A nanobody against an Aha1-like C-terminal domain

A protein surface that mixes aromatic and aliphatic side chains with charges and exposed backbone poses a double problem. A binder must cover the nonpolar parts closely while giving each polar group it buries a partner to replace water. Here that surface belongs to the Activator of Hsp90 ATPase homologue 1/2-like C-terminal domain-containing protein, and the binder is a nanobody. All structures and binding effects below are predicted by a model, and none is an experimental observation.

Target sequence: MAFEFRVNGRIARPVGEVFDAVVNPDKLSRYFVTLGGISGPLVAGATVTWWGEVPVEVEVVEPNERIVFRWGAMVAKEEAPYQTSVEMRFQPLEDGATMVTIAETGWREDEQGQKSSYLNCEGWSQMLACMKAWVEYGINLREGYYVSELSGKPALEPQI

Starting nanobody: EVQLVESGGGLVQTGGSLRLSCTASGSIFRYLEMGWYRQVPGTQYELVAGITIGGSTKYEDSVKGRFTISRDNAKNTLYLQMNSLKPEDTGMYYCAGNHVMRLGPSWGQGTQVTVSS

The two are predicted to dock like this:
């Protein structure tokens, strides 16, 4: 049985707005890819660069319904890279909100693949929280968490 | 979970140089946005320099032209070359890193830099 995960997030906005917040680089850069830049919108057949370095190979873009892309799994520096597949589904709800579901599959069936799947499960769960905060309230939860977001103030100091 | 370990601090005369190193465990170094912070005791931490996963750099104004941040992904190591050191550069220097996809930074334990007049 291959490792995989599925995470969900409810966004209190219509599906068109939520979907655009993912495919539109001007929006995605406000809450998820907040540094390094995005090379273009998610378009089927394109390769888009996130964070200025990470290639995202877009396979499927079904407007307001579904996005599928492939990208590299995190591996140790001495290991051969491999790709996983990310599927995002957008489901309008009866109250006008949207349920977003993100799944990632294709993990290597060993200890490395299991650990990498846990890390990306955390990352996608946090991405959904960031999306909710920004789409609903205009709040960037990633602000001040990255070193490259320099303000002259300590942005990485933990609160005790 | 990534752990960061700094080294290379010490005592140096005004005008001298030091090179700080920060080694990451866990083999995810290439996905980290990284930087150096410093703290003079009793003050806030201040960002000294940052570097993206693609190698773009940013510096606090008071160190521009004197300090150089760099990374070597093959060695899982972040560097800070500090030249023309001044007494006001004295402080505890911390390596920090955050995975581009996740929230929540990792900090090293710090290395002391003391610049004597």
């Amino acid at each position: 049985m291959a490792f995989e995960f599925r995470v969900n997030g409810r966004i209190a906005r219509p599906v068109g707005e939520v979907f655009d917040a993912v495919v539109n680089p001007d929006k995605l850069s406000r809450y998820f890819v907040t540094l390094g830049g995005i090379s273009g919108p998610l378009v089927a057949g394109a390769t888009v660069t996130w964070w200025g370095e990470v290639p995202v190979e877009v396979e499927v873009v079904e407007p307001n319904e579904r996005i599928v892309f492939r990208w590299g799994a995190m591996v140790a520096k001495e290991e051969a890279p491999y790709q996983t597949s990310v599927e995002m589904r957008f489901q309008p709800l009866e109250d006008g909100a949207t349920m977003v579901t993100i799944a990632e599959t294709g993990w290597r069936e060993d200890e490395q693949g299991q650990k990498s799947s846990y890390l990306n499960c955390e990352g996608w769960s946090q991405m959904l929280a960031c999306m909710k905060a920004w789409v609903e309230y205009g709040i960037n939860l990633r602000e001040g968490y990255y070193v490259s977001e320099l303000s002259g103030k300590p942005a990485l100091e933990p609160q005790i | 979970e990534v752990q960061l370990v700094e080294s290379g601090g010490g005592l140096v005369q005004t005008g001298g140089s030091l090179r700080l190193s920060c080694t990451a465990s866990g083999s995810i170094f290439r996905y980290l946005e990284m930087g150096w912070y410093r703290q003079v005791p009793g003050t806030q931490y201040e960002l000294v320099a940052g570097i993206t996963i693609g190698g773009s750099t940013k510096y606090e104004d008071s160190v521009k032209g004197r300090f150089t941040i760099s990374r070597d992904n093959a060695k899982n190591t972040l560097y800070l070359q500090m030249n023309s050191l001044k007494p006001e550069d004295t402080g505890m220097y911390y390596c920090a890193g955050n995975h581009v996809m996740r929230l929540g930074p990792s900090w090293g334990q710090g290395t002391q830099v003391t610049v004597s007049s």

Numbering is sequential along each chain and follows no antibody scheme. Target residues are labelled as such; all others are the nanobody's. Each step applies its changes together to the running best, initially the starting nanobody, so an outcome belongs to the whole set.

Step 1. With Y31F/R102I/L103Q, predicted affinity falls. In CDR1, Y31 had rested against target M74. In CDR3, R102 lay beside target E122, and L103 against target Q126, C130, R142 and Y145. The variant has no reliable modelled pose, but removing a positive charge near a glutamate and making a nonpolar contact polar are both plausible costs.

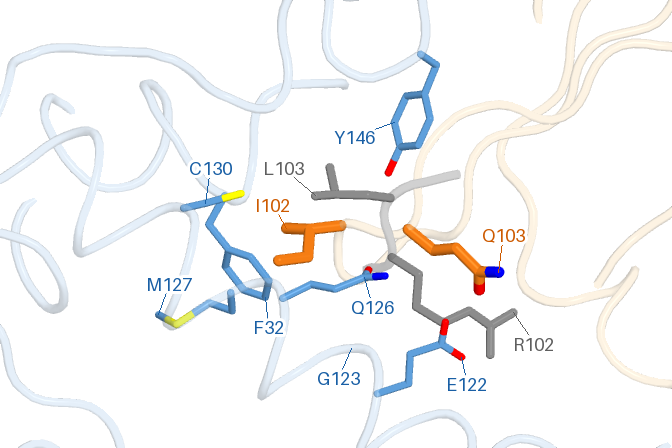
R102I and L103Q near target E122, Q126 and C130, with old side chains gray, new ones orange and target residues blue. These views use one predicted model apiece and draw its polar contacts as dashes; a bond that most other predictions lack is treated as absent in the text.

Step 2. M101W/R102L/L103N is computed to be unfavorable. M101 had occupied a pocket formed by target F32, W51, W71, G123 and W124. A rigid indole may not fit where a flexible thioether does, although both following residues change too, and the model cannot place the variant with confidence.

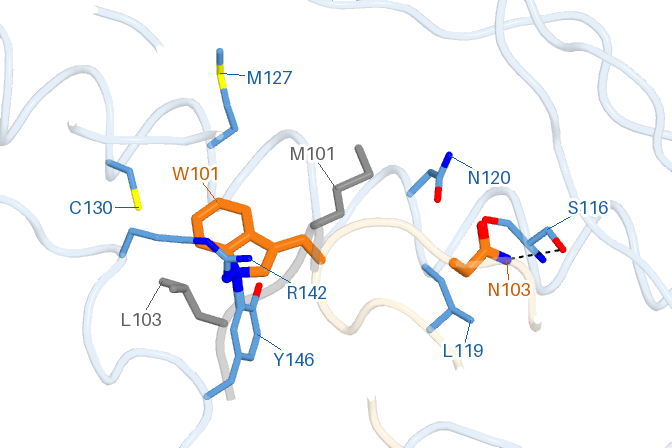
M101W and L103N with target L119, N120, M127 and C130.

Step 3. E33L/H99W/V100M leaves predicted affinity essentially unchanged. In CDR1, L33 keeps target L35 but loses target Y146. In CDR3, W99 trades target M74 for target L119 and G123, while M100 stays on target W51 without the backbone hydrogen bonds V100 made to target R142 and Y146. New bonds to target V75 and E53 elsewhere may offset those losses. The starting nanobody remains the running best.

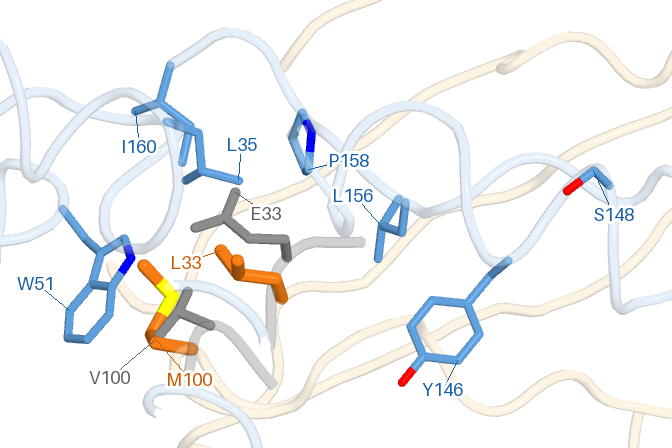
E33L and V100M among target L35, W51, Y146 and S148.

Step 4. Predicted affinity falls with E33D/Y59H/A96G. E33 had touched target L35 and Y146, A96 at the base of CDR3 only grazed target V147, and Y59 in CDR2 had no lasting contact. Aspartate shortens the reach of the acid and glycine loosens the backbone, but without a dependable pose the cause stays open.

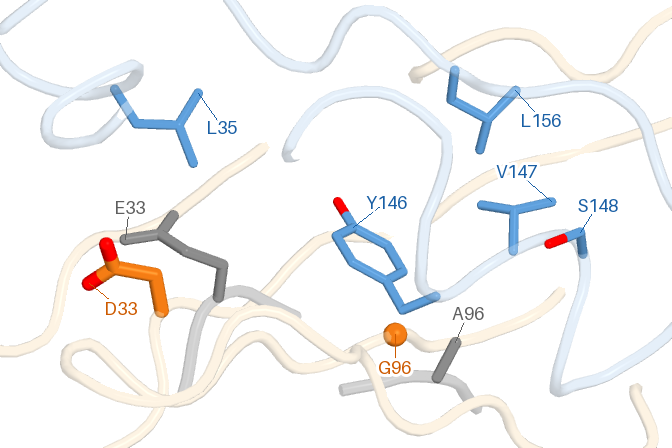
E33D and A96G near target L35, Y146 and V147.

Step 5. The CDR3 set H99L/M101T/G104M is computed to be unfavorable, and no convincing pose emerges. H99 had met target M74, and G104 brushed target Y145. Short, branched threonine probably cannot fill the aromatic pocket as M101 does. Together with step 2, this suggests a pocket selective for shape, though neither step isolates that position.

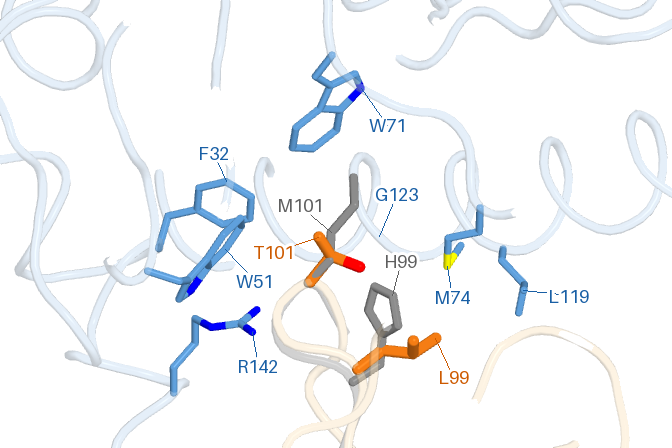
M101T and H99L with target F32, W51, W71 and M74.

Step 6. With S27I/R30L/N98Q, predicted affinity rises, and the variant becomes the running best. CDR1 position 27 leaves target A76 for light contact with target M74, S116 and L119, a partly nonpolar patch that could suit isoleucine. Neither residue at position 30 holds a steady contact. In CDR3, Q98 still touches target Y146 but drops the hydrogen bond N98 made to the backbone of target Y145. V100 and M101 also lose backbone bonds, so the contacts explain the gain poorly.

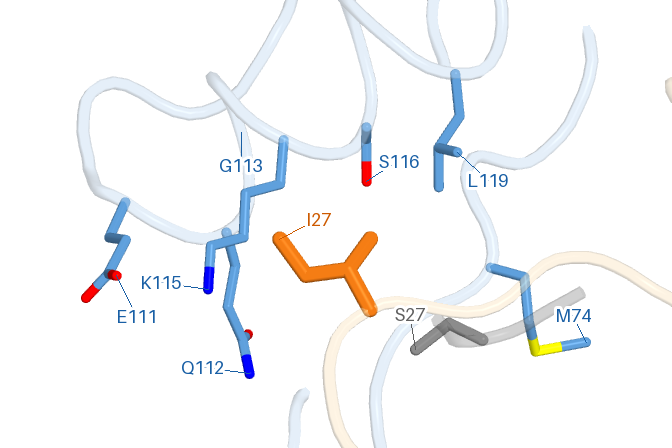
S27I near target M74, K115, S116 and L119, with the old binder superposed on the new pose.

Step 7. Predicted affinity falls sharply with F29H/L32Y/L103D. In CDR1, F29 had skimmed target M74 and N120, and L32 lay on target W51; L103 leaned on target Q126 and R142. Every change adds polarity, and a carboxylate at 103 could be costly to desolvate even near an arginine. The variant's placement is too uncertain to check this.

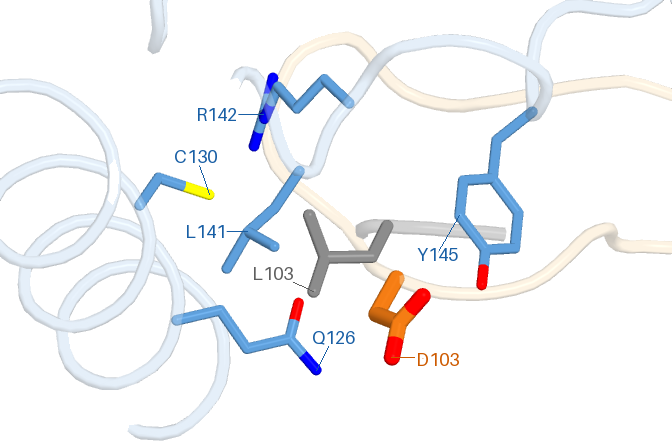
L103D near target Q126, C130, R142 and Y145, with the variant superposed on the earlier design's pose.

Step 8. I27H/E33G/I53W is computed to be strongly unfavorable. In the running best, E33 hydrogen-bonds to the backbone of target V147 and S148 and to that serine's side chain, a role glycine cannot fill. Tryptophan adds bulk where I53 of CDR2 met target E53, and histidine alters the light contact of I27 with target M74 and L119. No trustworthy pose is available to apportion the loss.

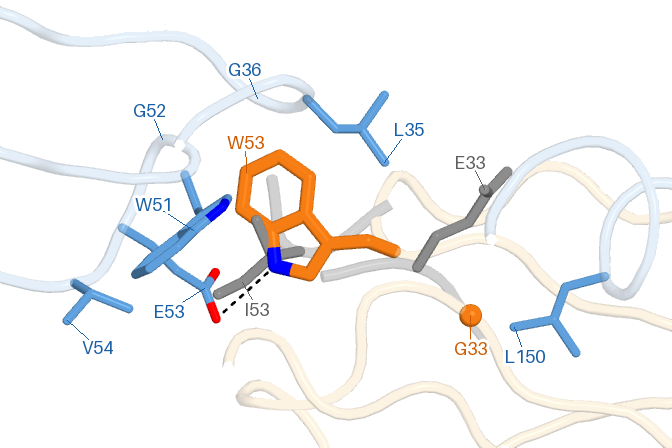
I53W and E33G with target L35, W51, E53 and V54.

Step 9. L32F/G35P/A96P lowers predicted affinity, and the pose shifts. F32 gives up the contact L32 had with target W51 and only grazes target M74. At the end of CDR1, P35 presses more firmly on target V147 than glycine did, but P96 loses that residue. Proline restricts the backbone and has no amide hydrogen, so these changes may disturb the base of the loops.

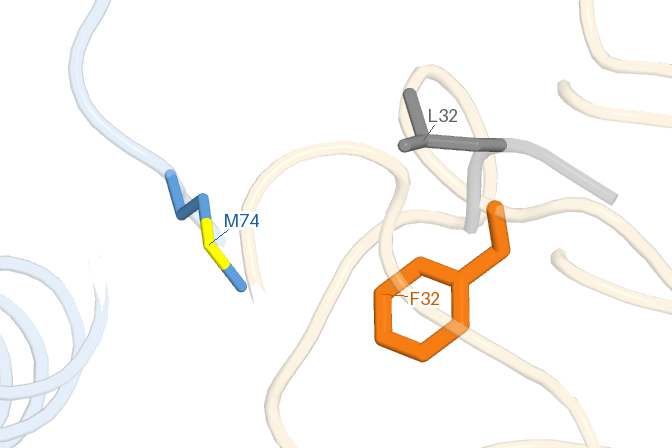
L32F beside target M74, with the old binder superposed on the new pose.

Step 10. For G35S/L103I/P105E, predicted affinity falls. S35 loses glycine's faint contact with target V147. I103 keeps the backbone bond to target Q126 and adds one to target Y145, while E105 leaves proline's CDR3 contacts with target Y145 and L150 for target V147. The binder also moves, and E33 loses its bonds to the backbone of target V147 and S148, which may outweigh the gains.

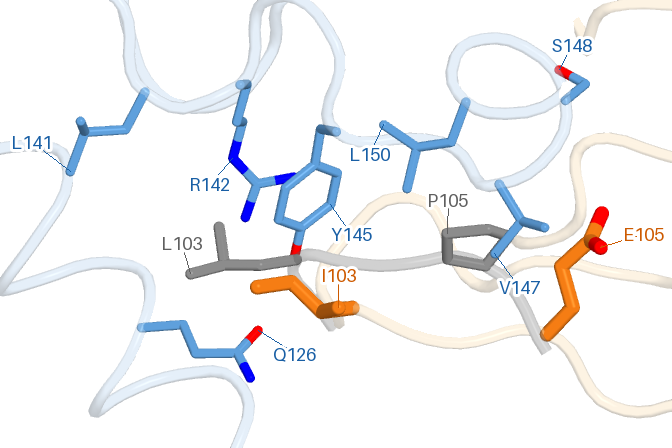
L103I and P105E near target Q126, Y145, V147 and L150.

Step 11. L32P/G35S/G97K is computed to be unfavorable, with no well-defined pose. L32 had covered target W51, and both glycines lay just within reach of target V147. Proline may distort CDR1, while lysine brings bulk and charge to the base of CDR3, next to a nonpolar side chain.

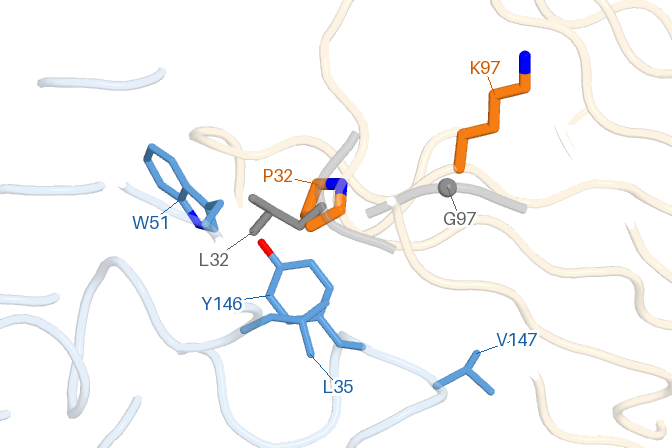
L32P and G97K with target L35, W51 and V147.

Step 12. Predicted affinity falls on making L32I/E33N/R102D. Isoleucine moves the branch point of the residue on target W51, and asparagine is shorter than the glutamate bonded to target V147 and S148. Aspartate reverses a charge that lay close to target E122, Q126 and R142. Repulsion from that glutamate is conceivable, but the model settles on no clear arrangement.

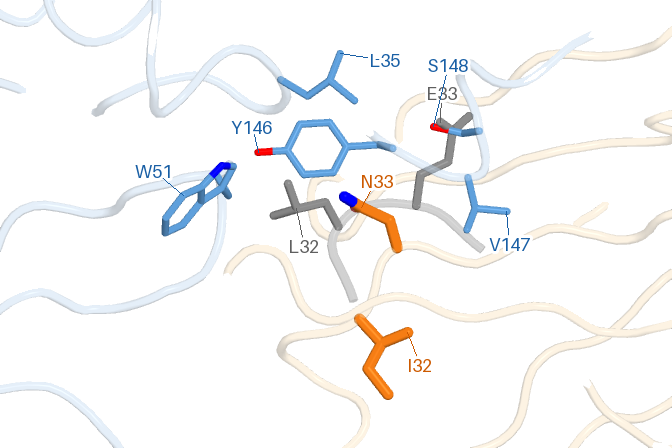
E33N and L32I near target W51, Y146, V147 and S148.

Step 13. With I53V/G54S/H99D, predicted affinity rises sharply, and all these changes pass into the running best. In CDR2, the smaller V53 sits against target L35, whereas I53 met target E53, and position 54 moves its light touch from target E53 to target G36. Framework N73 now hydrogen-bonds to target E53, and F29 settles on target M74. A better matching of nonpolar and polar partners is a reasonable inference. Position 99 has no steady contact before or after, so its contribution is unexplained.

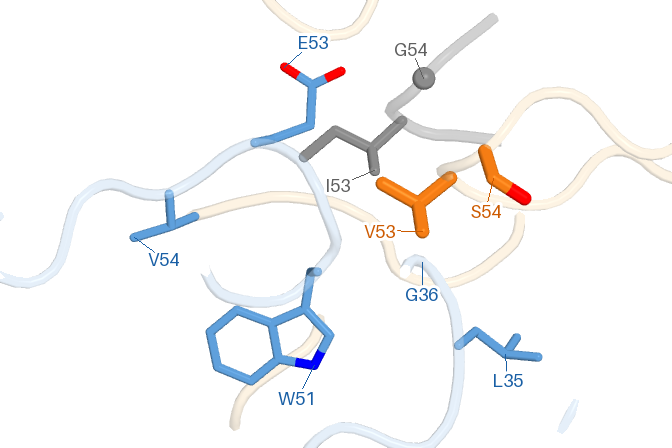
I53V and G54S with target L35, G36 and E53.

Step 14. I28L/G97L/V100L is computed to be strongly unfavorable. CDR1 position 28 slides from the edge of target M74 to that of target V75 and A76, and L97 loses glycine's slight contact with target V147. L100 keeps target W51 and gains backbone bonds to target R142 and Y146. However, the pose shifts, pulling L30 off target E53 and L32 off target L35 and Y146. The local gain in CDR3 seems to come at the expense of CDR1.

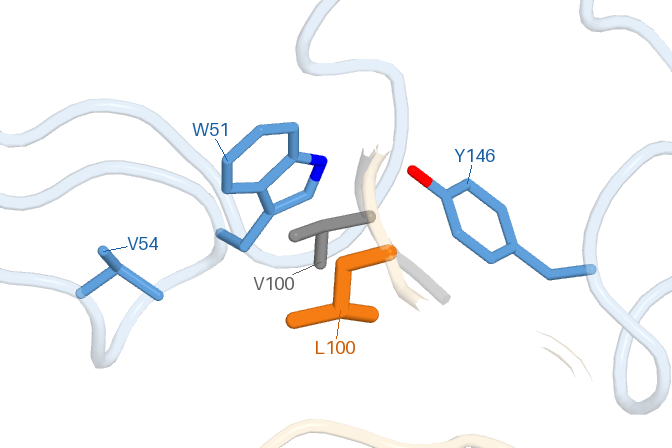
V100L beside target W51, V54 and Y146.

Step 15. Predicted affinity falls with E33A/A96L/R102G. A33 retains target Y146 but none of the hydrogen bonds to target V147 and S148, and L96 touches target V147 just as alanine did. G102 gains a backbone bond to target Q126 but forfeits the arginine's salt bridge to target E122 and its contact with target L119. M101 also parts from target F32 and W71, suggesting that R102 helps seat its neighbor.

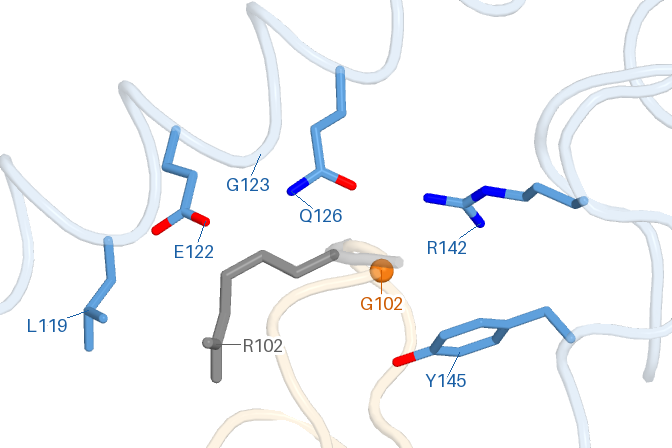
R102G near target L119, E122 and Q126.

Step 16. I28D/V53I/K58N brings a large fall in predicted affinity. D28 forms a backbone bond with target V75 and touches target K77, but I27 leaves target K115 and L119, and F29 leaves target M74. I53 swaps target L35 for target E53, while CDR2 position 58 stays marginal to target S148. The new polar contact apparently cannot repay the lost nonpolar ones.

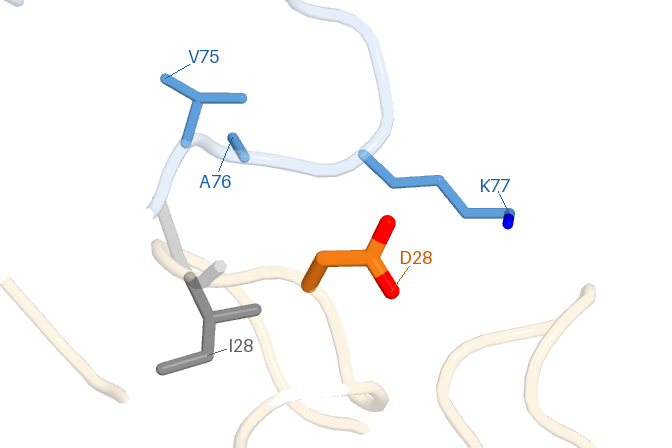
I28D with target V75, A76 and K77, the old binder superposed on the new pose.

Step 17. I27S/V53I/S54G is computed to be strongly unfavorable. S27 hydrogen-bonds to target Q112 and S116 in place of isoleucine's contacts with target M74, K115 and L119. I53 moves from target L35 to target W51 and E53, G54 loses the light touch on target G36, and N73 no longer rests against target E53. V53I is common to this step and the previous one, which points toward valine without isolating its effect.

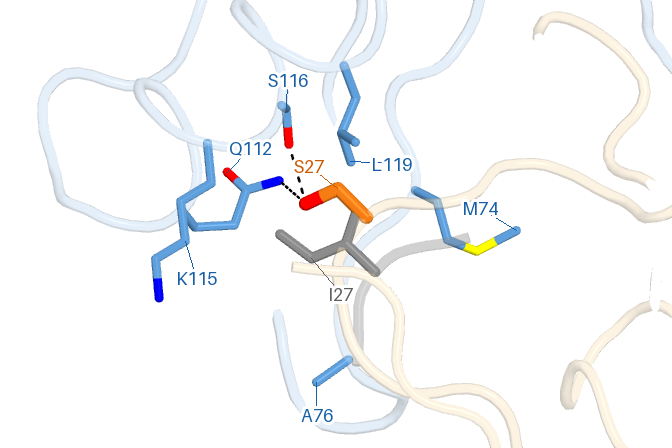
I27S among target M74, Q112, K115, S116 and L119.

Step 18. With I28F/F29V/L103M, predicted affinity falls. F28 gains a backbone bond to target V75 and lies along target A76 and K77, while the smaller V29 keeps target M74 but loses target V54. M103 preserves leucine's contacts and adds target L141. Elsewhere V53 leaves target L35, so the cost may lie in CDR1 and CDR2.

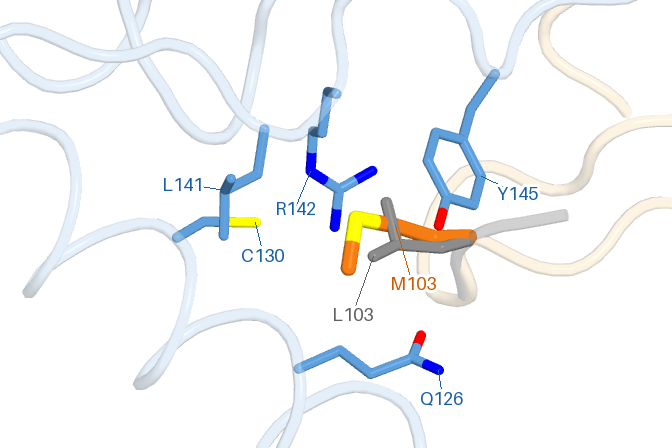
L103M with target Q126, C130, L141, R142 and Y145.

The best design overall comes from step 13 and carries S27I/R30L/I53V/G54S/N98Q/H99D. Its predicted affinity is far above that of the starting nanobody, and its modelled interface is moderately confident.

Final nanobody: EVQLVESGGGLVQTGGSLRLSCTASGIIFLYLEMGWYRQVPGTQYELVAGITVSGSTKYEDSVKGRFTISRDNAKNTLYLQMNSLKPEDTGMYYCAGQDVMRLGPSWGQGTQVTVSS

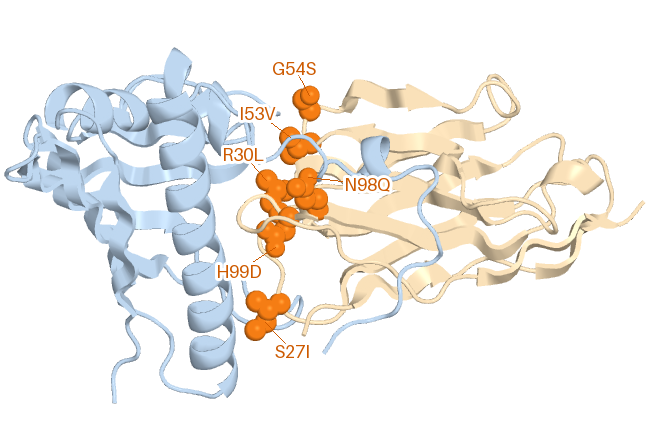
The whole final complex, with the target pale blue, the binder pale orange and side chains that differ from the start as orange spheres.

The predictions favor a CDR3 with flexible, nonpolar M101 in the pocket of target F32, W71, G123 and W124, and compact V100 on target W51. Beside them, positively charged R102 pairs with target E122, and L103 covers target C130 and Y145 while its backbone bonds to target Q126. In CDR1 they favor hydrophobic side chains: I27 at target M74 and L119, F29 at target V54 and M74, and L32 at target L35 and Y146. E33 supplies a long hydrogen-bonding side chain for target V147 and S148. In CDR2, small nonpolar V53 suits target L35, leaving target E53 to bond with N73. Framework Y37, Y45 and W107, never varied, meet the stretch from target V147 to L156.

With the caution that every change was tested in company, the predictions argue against shortening E33, enlarging position 53, replacing M101 or R102, making position 103 polar, and putting proline or bulk at the loop bases. Above all, they disfavor gaining a hydrogen bond in one place at the price of nonpolar contact across CDR1 and CDR2.